Reading a minibinder's interface with Tetratricopeptide repeat protein 30

The target is Tetratricopeptide repeat protein 30 from Ecdysozoa: MKNFIIIITIFISQYLYDFLDALITQQTSPEEAYRKFDDLGNKHMEILRKATKRVQEARLNHDDGAVKKAVNDYEEALERYVPVLMAQAKIYWELGNYTQVEKIFRKSVEFCNEHDIWKLNVAHTLFMQENKFKEATGFYEPIVRKKYDNVSCVIFNFF

The starting binder is: MSELERIVEAYESGKINLKEFIEALMEFLEENPEKGDEVLKKVAEVLFFGPFRRVTNEGSSSLRR

Co-folded model of the target and the binder:
Amino acid sequence: MKNFIIIITIFISQYLYDFLDALITQQTSPEEAYRKFDDLGNKHMEILRKATKRVQEARLNHDDGAVKKAVNDYEEALERYVPVLMAQAKIYWELGNYTQVEKIFRKSVEFCNEHDIWKLNVAHTLFMQENKFKEATGFYEPIVRKKYDNVSCVIFNFF
Amino acid sequence: MSELERIVEAYESGKINLKEFIEALMEFLEENPEKGDEVLKKVAEVLFFGPFRRVTNEGSSSLRR
């Protein structure tokens, strides 16, 4: 039991260290940093998929304790996955390659569709692509209802 | 002001560059290993939400007179 807790603590520290290392690597080699972020992201996608399966299995078994734990594990993995995803997307964003940014976000929709920061950055990415303005508005509207009076406030603050 | 907030302010004001920012965060984490998730969240906010973050700074400035 104690070894399991120690391993989780070490893993969290190692994950963060690897993330910060990838950020420094990006200063000299964006391509190498992208691969580091991709490795981290793939690891967390697997954790998210496994947690989703455990939720489904726990519900079929009517095991509320296992459902609660699996949901918590999912949420923790998601909070670690989103920054890595944003770091990967930012590499293409700074190059102005919004099509590639969109592809990265579409890959992650399975897990991130309810994440506020993800939704905002999807909306921004679609807005930068002139032929997708209507789709961008659809993502902005729920955000505005939560935090602002209207879509114009969100778009104005963006610019 | 917390130590983490001081590190972030130093980076956002241009007093330290990105490498110095990350190194300060690693030193902070050595002294505060339990704050890993807080640091991860702050790094994401500072580095990857640029247009959103830029708006937040302007709004705060106008409210503070």
């Amino acid at each position: 039991m104690k070894n399991f807790i120690i391993i989780i603590t070490i893993f969290i520290s190692q994950y963060l260290y690897d993330f910060l290392d990838a950020l420094i690597t990006q200063q000299t080699s964006p391509e190498e940093a992208y691969r580091k972020f991709d490795d981290l992201g793939n690891k967390h996608m697997e954790i998210l998929r496994k947690a989703t399966k455990r939720v489904q299995e726990a519900r079929l078994n009517h095991d509320d304790g296992a459902v609660k734990k699996a949901v918590n594990d999912y949420e923790e993995a998601l909070e670690r996955y989103v920054p890595v995803l944003m770091a990967q997307a930012k590499i293409y964003w700074e190059l102005g390659n919004y099509t590639q940014v969109e592809k990265i976000f579409r890959k992650s929709v399975e897990f991130c569709n309810e994440h506020d920061i993800w939704k905002l950055n999807v909306a921004h990415t679609l807005f930068m692509q002139e032929n997708k303005f209507k789709e961008a508005t659809g993502f902005y509207e729920p955000i505005v209802r939560k935090k602002y009076d209207n879509v114009s406030c969100v778009i104005f603050n963006f610019f | 002001m917390s130590e983490l907030e001081r590190i972030v302010e130093a980076y956002e004001s241009g007093k330290i560059n990105l490498k110095e920012f990350i190194e300060a965060l690693m030193e902070f984490l050595e002294e505060n290993p339990e704050k890993g998730d807080e640091v991860l969240k702050k790094v994401a906010e500072v580095l990857f939400f640029g247009p959103f973050r830029r708006v937040t700074n302007e709004g705060s400035s106008s409210l503070r007179r």

All structures and binding effects here are computed estimates that only experiments could confirm.

Binder I22, in helix 2, rests against the target's L20, L23 and I24. If the binder carried I22W, would its predicted binding get stronger? No, it would weaken. The mutant cannot be placed reliably, perhaps because tryptophan is too bulky for this aliphatic patch. The starting design remains the template, the best design so far, on which each mutant is built.

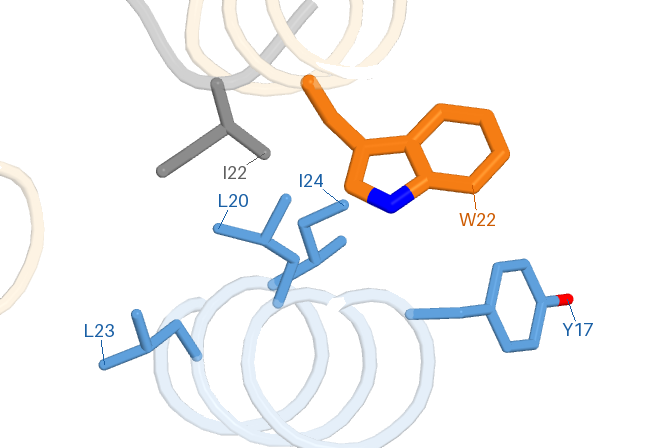
I22W near target Y17, L20, L23 and I24, with the old side chain gray, the new one orange and target residues blue. These views use one predicted model apiece and draw its polar contacts as dashes; the description keeps to bonds found in a majority of the models.

Binder V43, in helix 3, grazes target F19, L20 and L23. Is the V43A mutant predicted to bind better, worse or the same? About the same. Alanine makes no lasting contact, while binder L25 picks up target L20. Valine seems to add little, but the template keeps it.

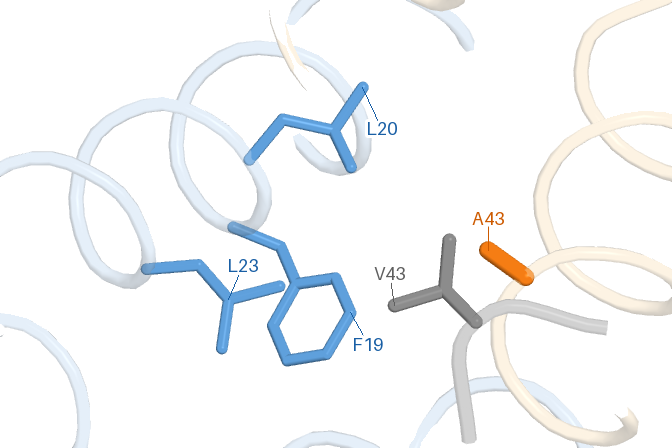
V43A near target F19, L20 and L23.

Binder L18, in helix 2, leans on target Q27. Is L18Y expected to bind worse? No, better. In a shifted pose, tyrosine reaches both Q27 and L23, its ring probably covering more nonpolar surface. L18Y joins the template.

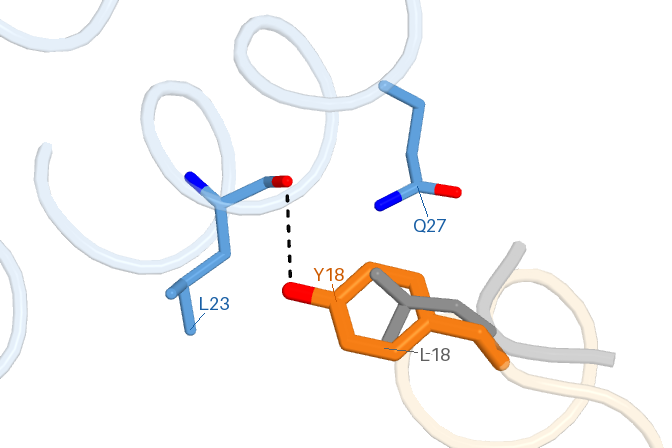
L18Y near target L23 and Q27.

Binder loop residue E34 brushes target I12, D37 in helix 3 forms a salt bridge with target R80, and loop residue F48 meets target M86, A87 and K90. Do E34V, D37T and F48Y together reduce the predicted hold? Yes, and no dependable pose emerges. Removing the bridging charge is a plausible cause, though the three replacements cannot be separated.

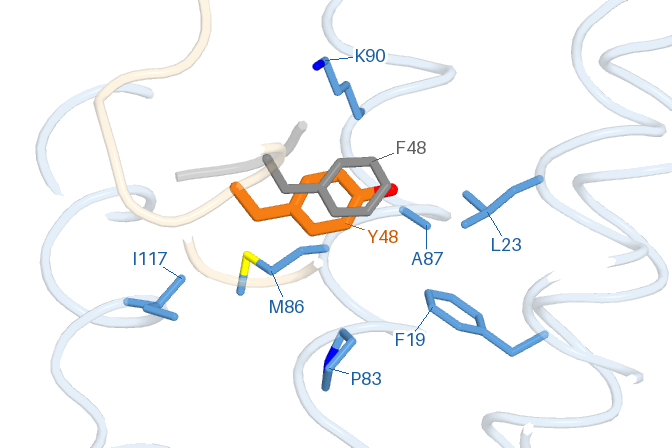
F48Y near target F19, M86, A87 and K90.

If the binder carried only D37Q, replacing the partner of target R80, would modelled binding get stronger? No, it would weaken. Neutral glutamine cannot form the salt bridge and only skims target E76. The pose moves and binder Y18 leaves target L23, suggesting that the charge pair helps position the binder.

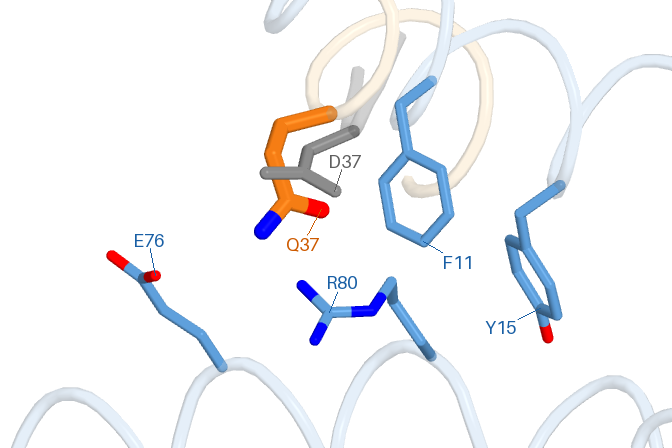
D37Q near target Y15, E76 and R80.

Binder E30, in helix 2, lightly touches target Y17. Is E30K better, worse or the same as the template in predicted binding? Far better. The backbone of K30 hydrogen-bonds to Y17. That bond needs no lysine side chain, so the contacts do not fully explain the gain, and reversing the charge may also matter. E30K joins the template.

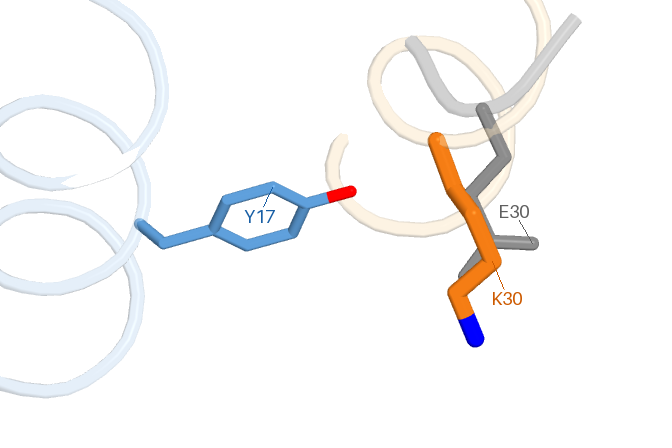
E30K near target Y17.

Binder K19, in helix 2, grazes target Q27, V43 brushes target F19, L20 and L23, and A44, in helix 3, sits against target P83. Is the mutant with K19R, V43L and A44T expected to bind worse? Yes, worse. R19 skims target I24, L43 presses on F19 and T44 stays at P83. The shifted binder gains contacts with target N121 and H124, but its Y18 loses a hydrogen bond to the backbone of target L23, and its I22 leaves L23 too. Added bulk on helix 3 may displace helix 2.

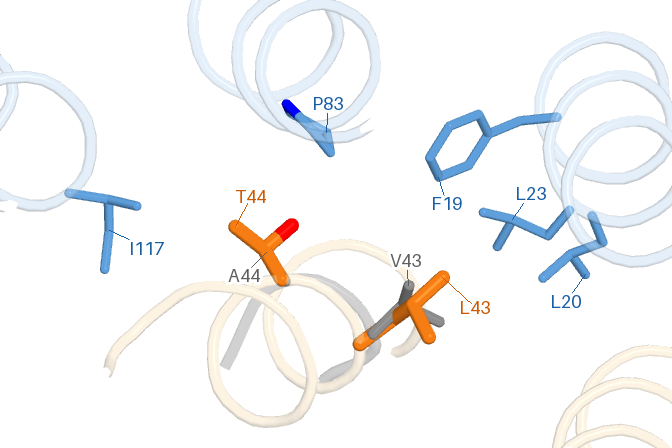
V43L and A44T near target F19, L20, L23 and P83.

Binder K19 and V43 make those same light contacts, while F48 nestles among target F19, M86, A87 and K90. Do K19R, V43L and F48Y reduce the modelled hold? Yes, it is reduced. R19 meets target I24, L43 meets F19, and Y48 lies against P83, M86 and A87, its backbone bonding to N121. The pose shifts and binder Y18 loses its grip on target L23. The shared K19R and V43L are suspects, but neither is isolated here.

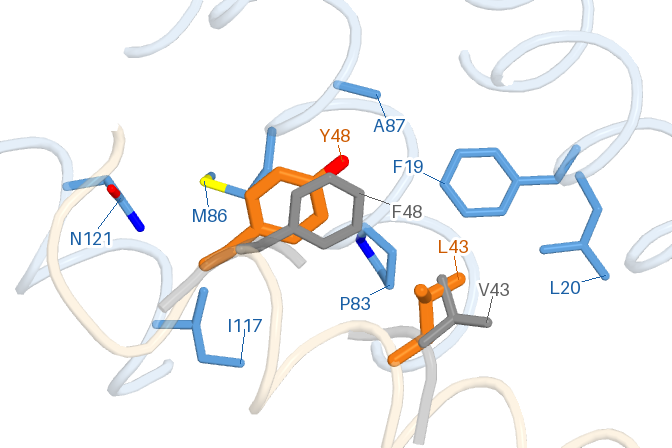
F48Y and V43L near target F19, P83, M86, A87 and N121.

Binder A44 touches target P83. Would A44M strengthen predicted binding? No, it would weaken it. Methionine reaches P83, M86 and I117, and binder L25 gains target L20, yet the pose shifts. A small residue probably lets helix 3 sit closer, which may count for more than extra contacts.

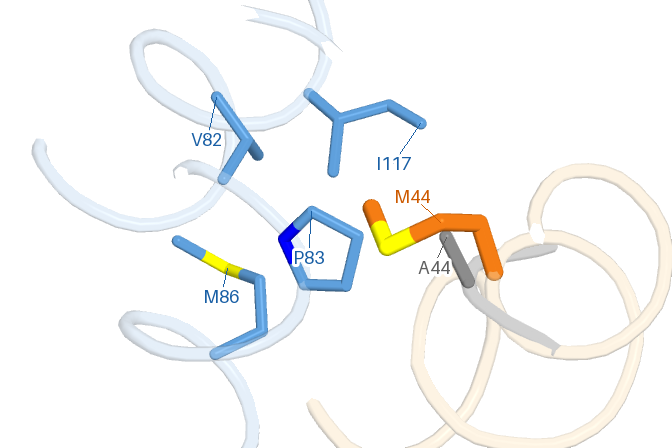
A44M near target P83, M86 and I117.

Binder L40, in helix 3, lies among target L16, F19, R80 and P83. F48 meets target F19, M86, A87 and K90, and loop residue F52 is surrounded by target A89, K90, W93, F105, N121 and H124. With L40K, F48D and F52R, is predicted binding better, worse or the same? Far worse. The binder adopts a different pose, with K40 against target Y17 and I24 and salt-bridged to D21, while D48 and R52 find no stable partners. Charges are probably too costly to bury at these largely nonpolar sites.

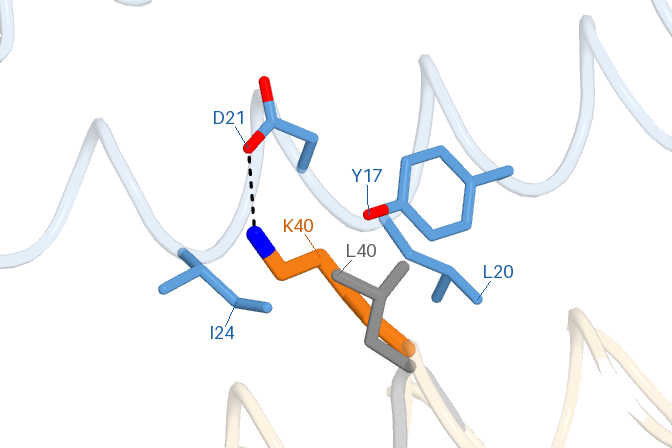
L40K near target Y17, L20, D21 and I24, with the old binder laid onto the new pose.

Binder loop residue R53 has no persistent target contact. Is R53L expected to bind worse? Yes, worse. Leucine finds no partner either, and the pose shifts. The contacts leave this result unexplained.

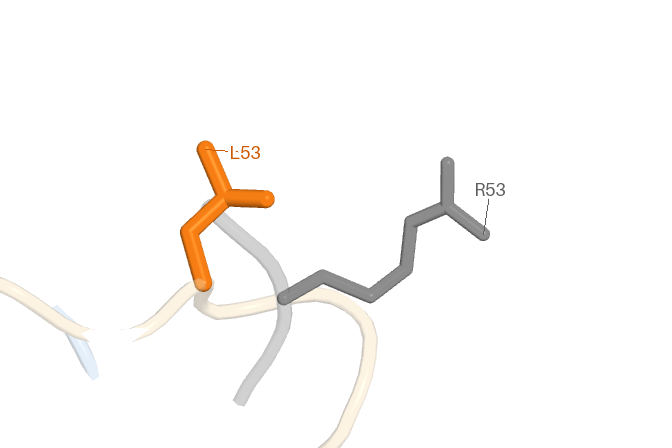
R53L, with the old binder laid onto the new pose and no target residue close enough to draw.

Binder V43 only grazes target F19, L20 and L23. Does V43L alone reduce the predicted hold? Yes, greatly. Leucine presses on F19 and the pose moves, costing binder Y18 its hydrogen bond to target L23 and binder M26 its packing against target Y17. Since alanine was tolerated, the position seems to have little spare room. This may also account for the earlier losses involving V43L.

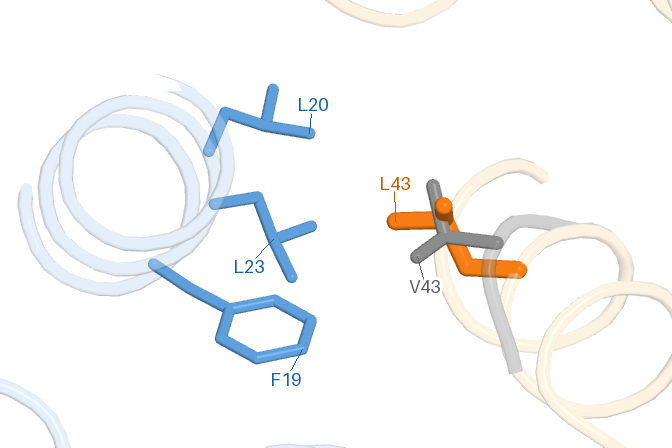
V43L near target F19, L20 and L23.

If A44T alone replaced the binder's alanine against target P83, would modelled binding get stronger? No, it would weaken. Threonine only skims P83 and I117. As the pose shifts, binder P51 gains target H124 but Y18 loses its hydrogen bond. Like methionine, threonine appears too large here.

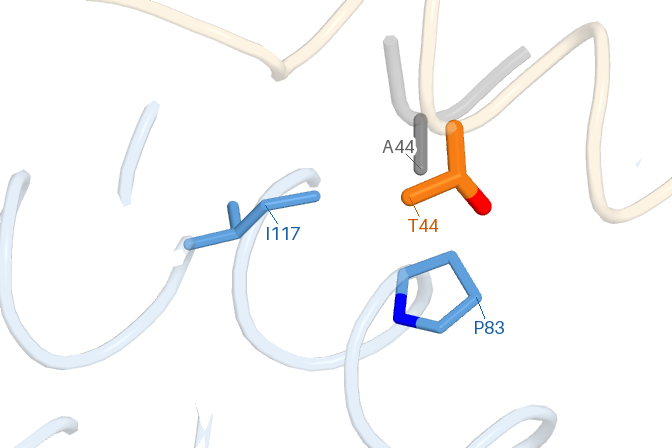
A44T near target P83 and I117.

Binder F52 occupies the pocket formed by target A89, K90, W93, F105, N121 and H124. Is F52M predicted to be better, worse or the same? Far worse. The pose moves and methionine retains only W93. Being nonpolar is apparently not enough, and the pocket probably needs a broad, rigid ring.

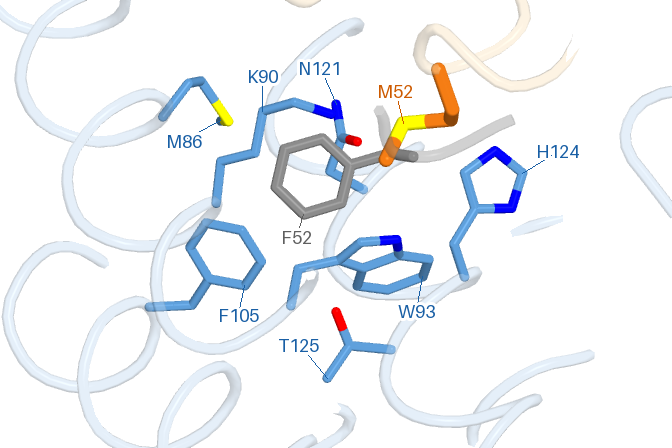
F52M near target K90, W93, F105, N121 and H124.

In binder helix 2, M26 lies against target Y17 and L20, with a backbone hydrogen bond to Y17, and L29 covers target L16 and Y17. Binder loop residue L63 has no regular partner. Is the mutant with M26I, L29I and L63H expected to bind worse? Yes, far worse. Both isoleucines keep their neighbors and H63 stays free, but the pose shifts and the hydrogen bonds from positions 26 and 18 disappear. Branching close to the backbone may disturb helix 2, though no single replacement can be blamed.

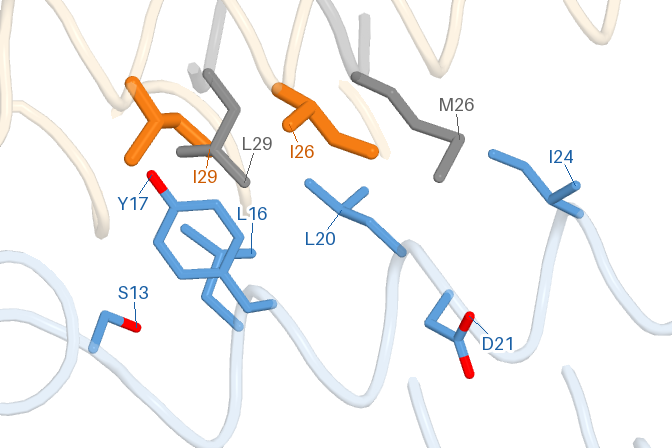
M26I and L29I near target L16, Y17 and L20.

Binder L29 covers target L16 and Y17, F48 meets target F19, M86, A87 and K90, and loop residue V55 has no lasting contact. Do L29N, F48Y and V55S reduce the predicted hold? No, it becomes firmer. N29 hydrogen-bonds to both the side chain and backbone of target S13 while still touching L16. The backbone of Y48 bonds to K90, and S55 stays free. Binder K19 and L25 gain target I24 and L20, although the hydrogen bonds from Y18 and K30 are lost. Pairing an amide with serine is a plausible benefit, but the credit belongs to the set, and all three join the template.

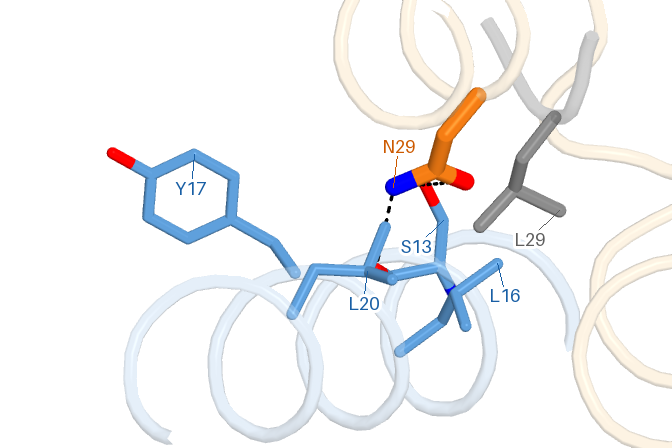
L29N near target S13, L16, Y17 and L20.

Binder K19 now rests on target I24, N29 bonds to target S13, and L40 lies among target L16, F19, R80 and P83. Would K19R, N29L and L40V strengthen predicted binding? No, they would weaken it greatly. R19 just reaches target Q27, L29 grazes I8 and L20, and V40 meets Y15, L16 and F19 but not R80 or P83. Helix 2 loses contacts with target Y17 and L20 as the shifted binder picks up F4, F11 and M86. Losing the S13 bonds and shortening residue 40 could both contribute.

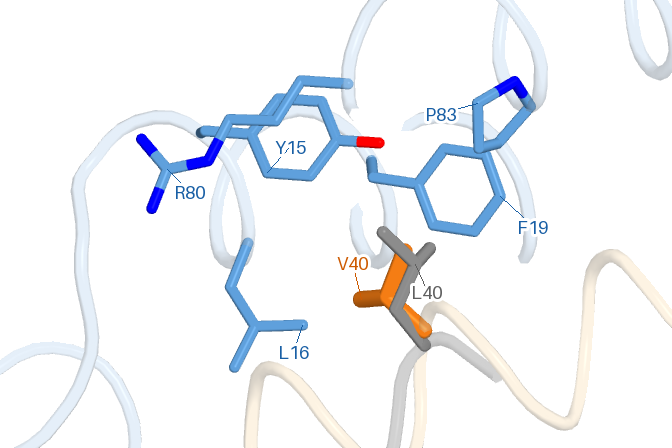
L40V near target Y15, L16, F19, R80 and P83.

The best design carries L18Y, L29N, E30K, F48Y and V55S, and is predicted to bind far better than the start, with a confidently modelled interface: MSELERIVEAYESGKINYKEFIEALMEFNKENPEKGDEVLKKVAEVLYFGPFRRSTNEGSSSLRR

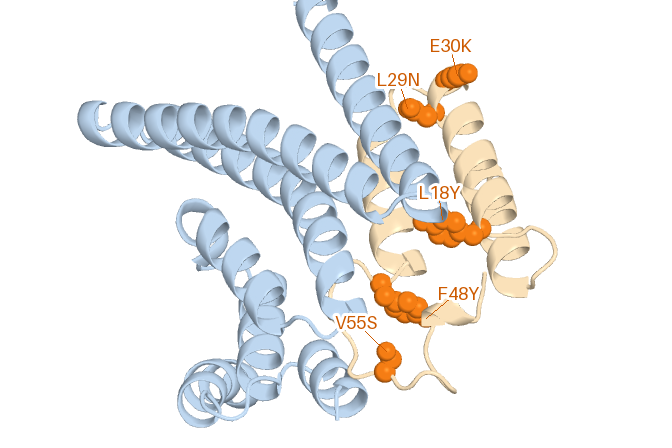
The final complex, with the target pale blue, the binder pale orange and side chains that differ from the start as orange spheres.

The predictions favor a binder whose helix 2 covers the target's nonpolar stretch around L20, L23 and I24, using tyrosine at 18, isoleucine rather than tryptophan at 22, and methionine at 26. They favor lysine at 30 and, with less certainty, asparagine at 29 facing target S13. Helix 3 does best with aspartate at 37 for target R80, leucine at 40, valine or alanine at 43, and alanine at 44. In the following loop, the favored design has aromatic residues at 48 and 49 near target K90, phenylalanine at 52 in the pocket by W93 and F105, and arginine at 53. The modelled results argue against extra bulk at 22, 43 or 44, charges on the nonpolar anchors, and giving up the salt bridge or the ring at 52.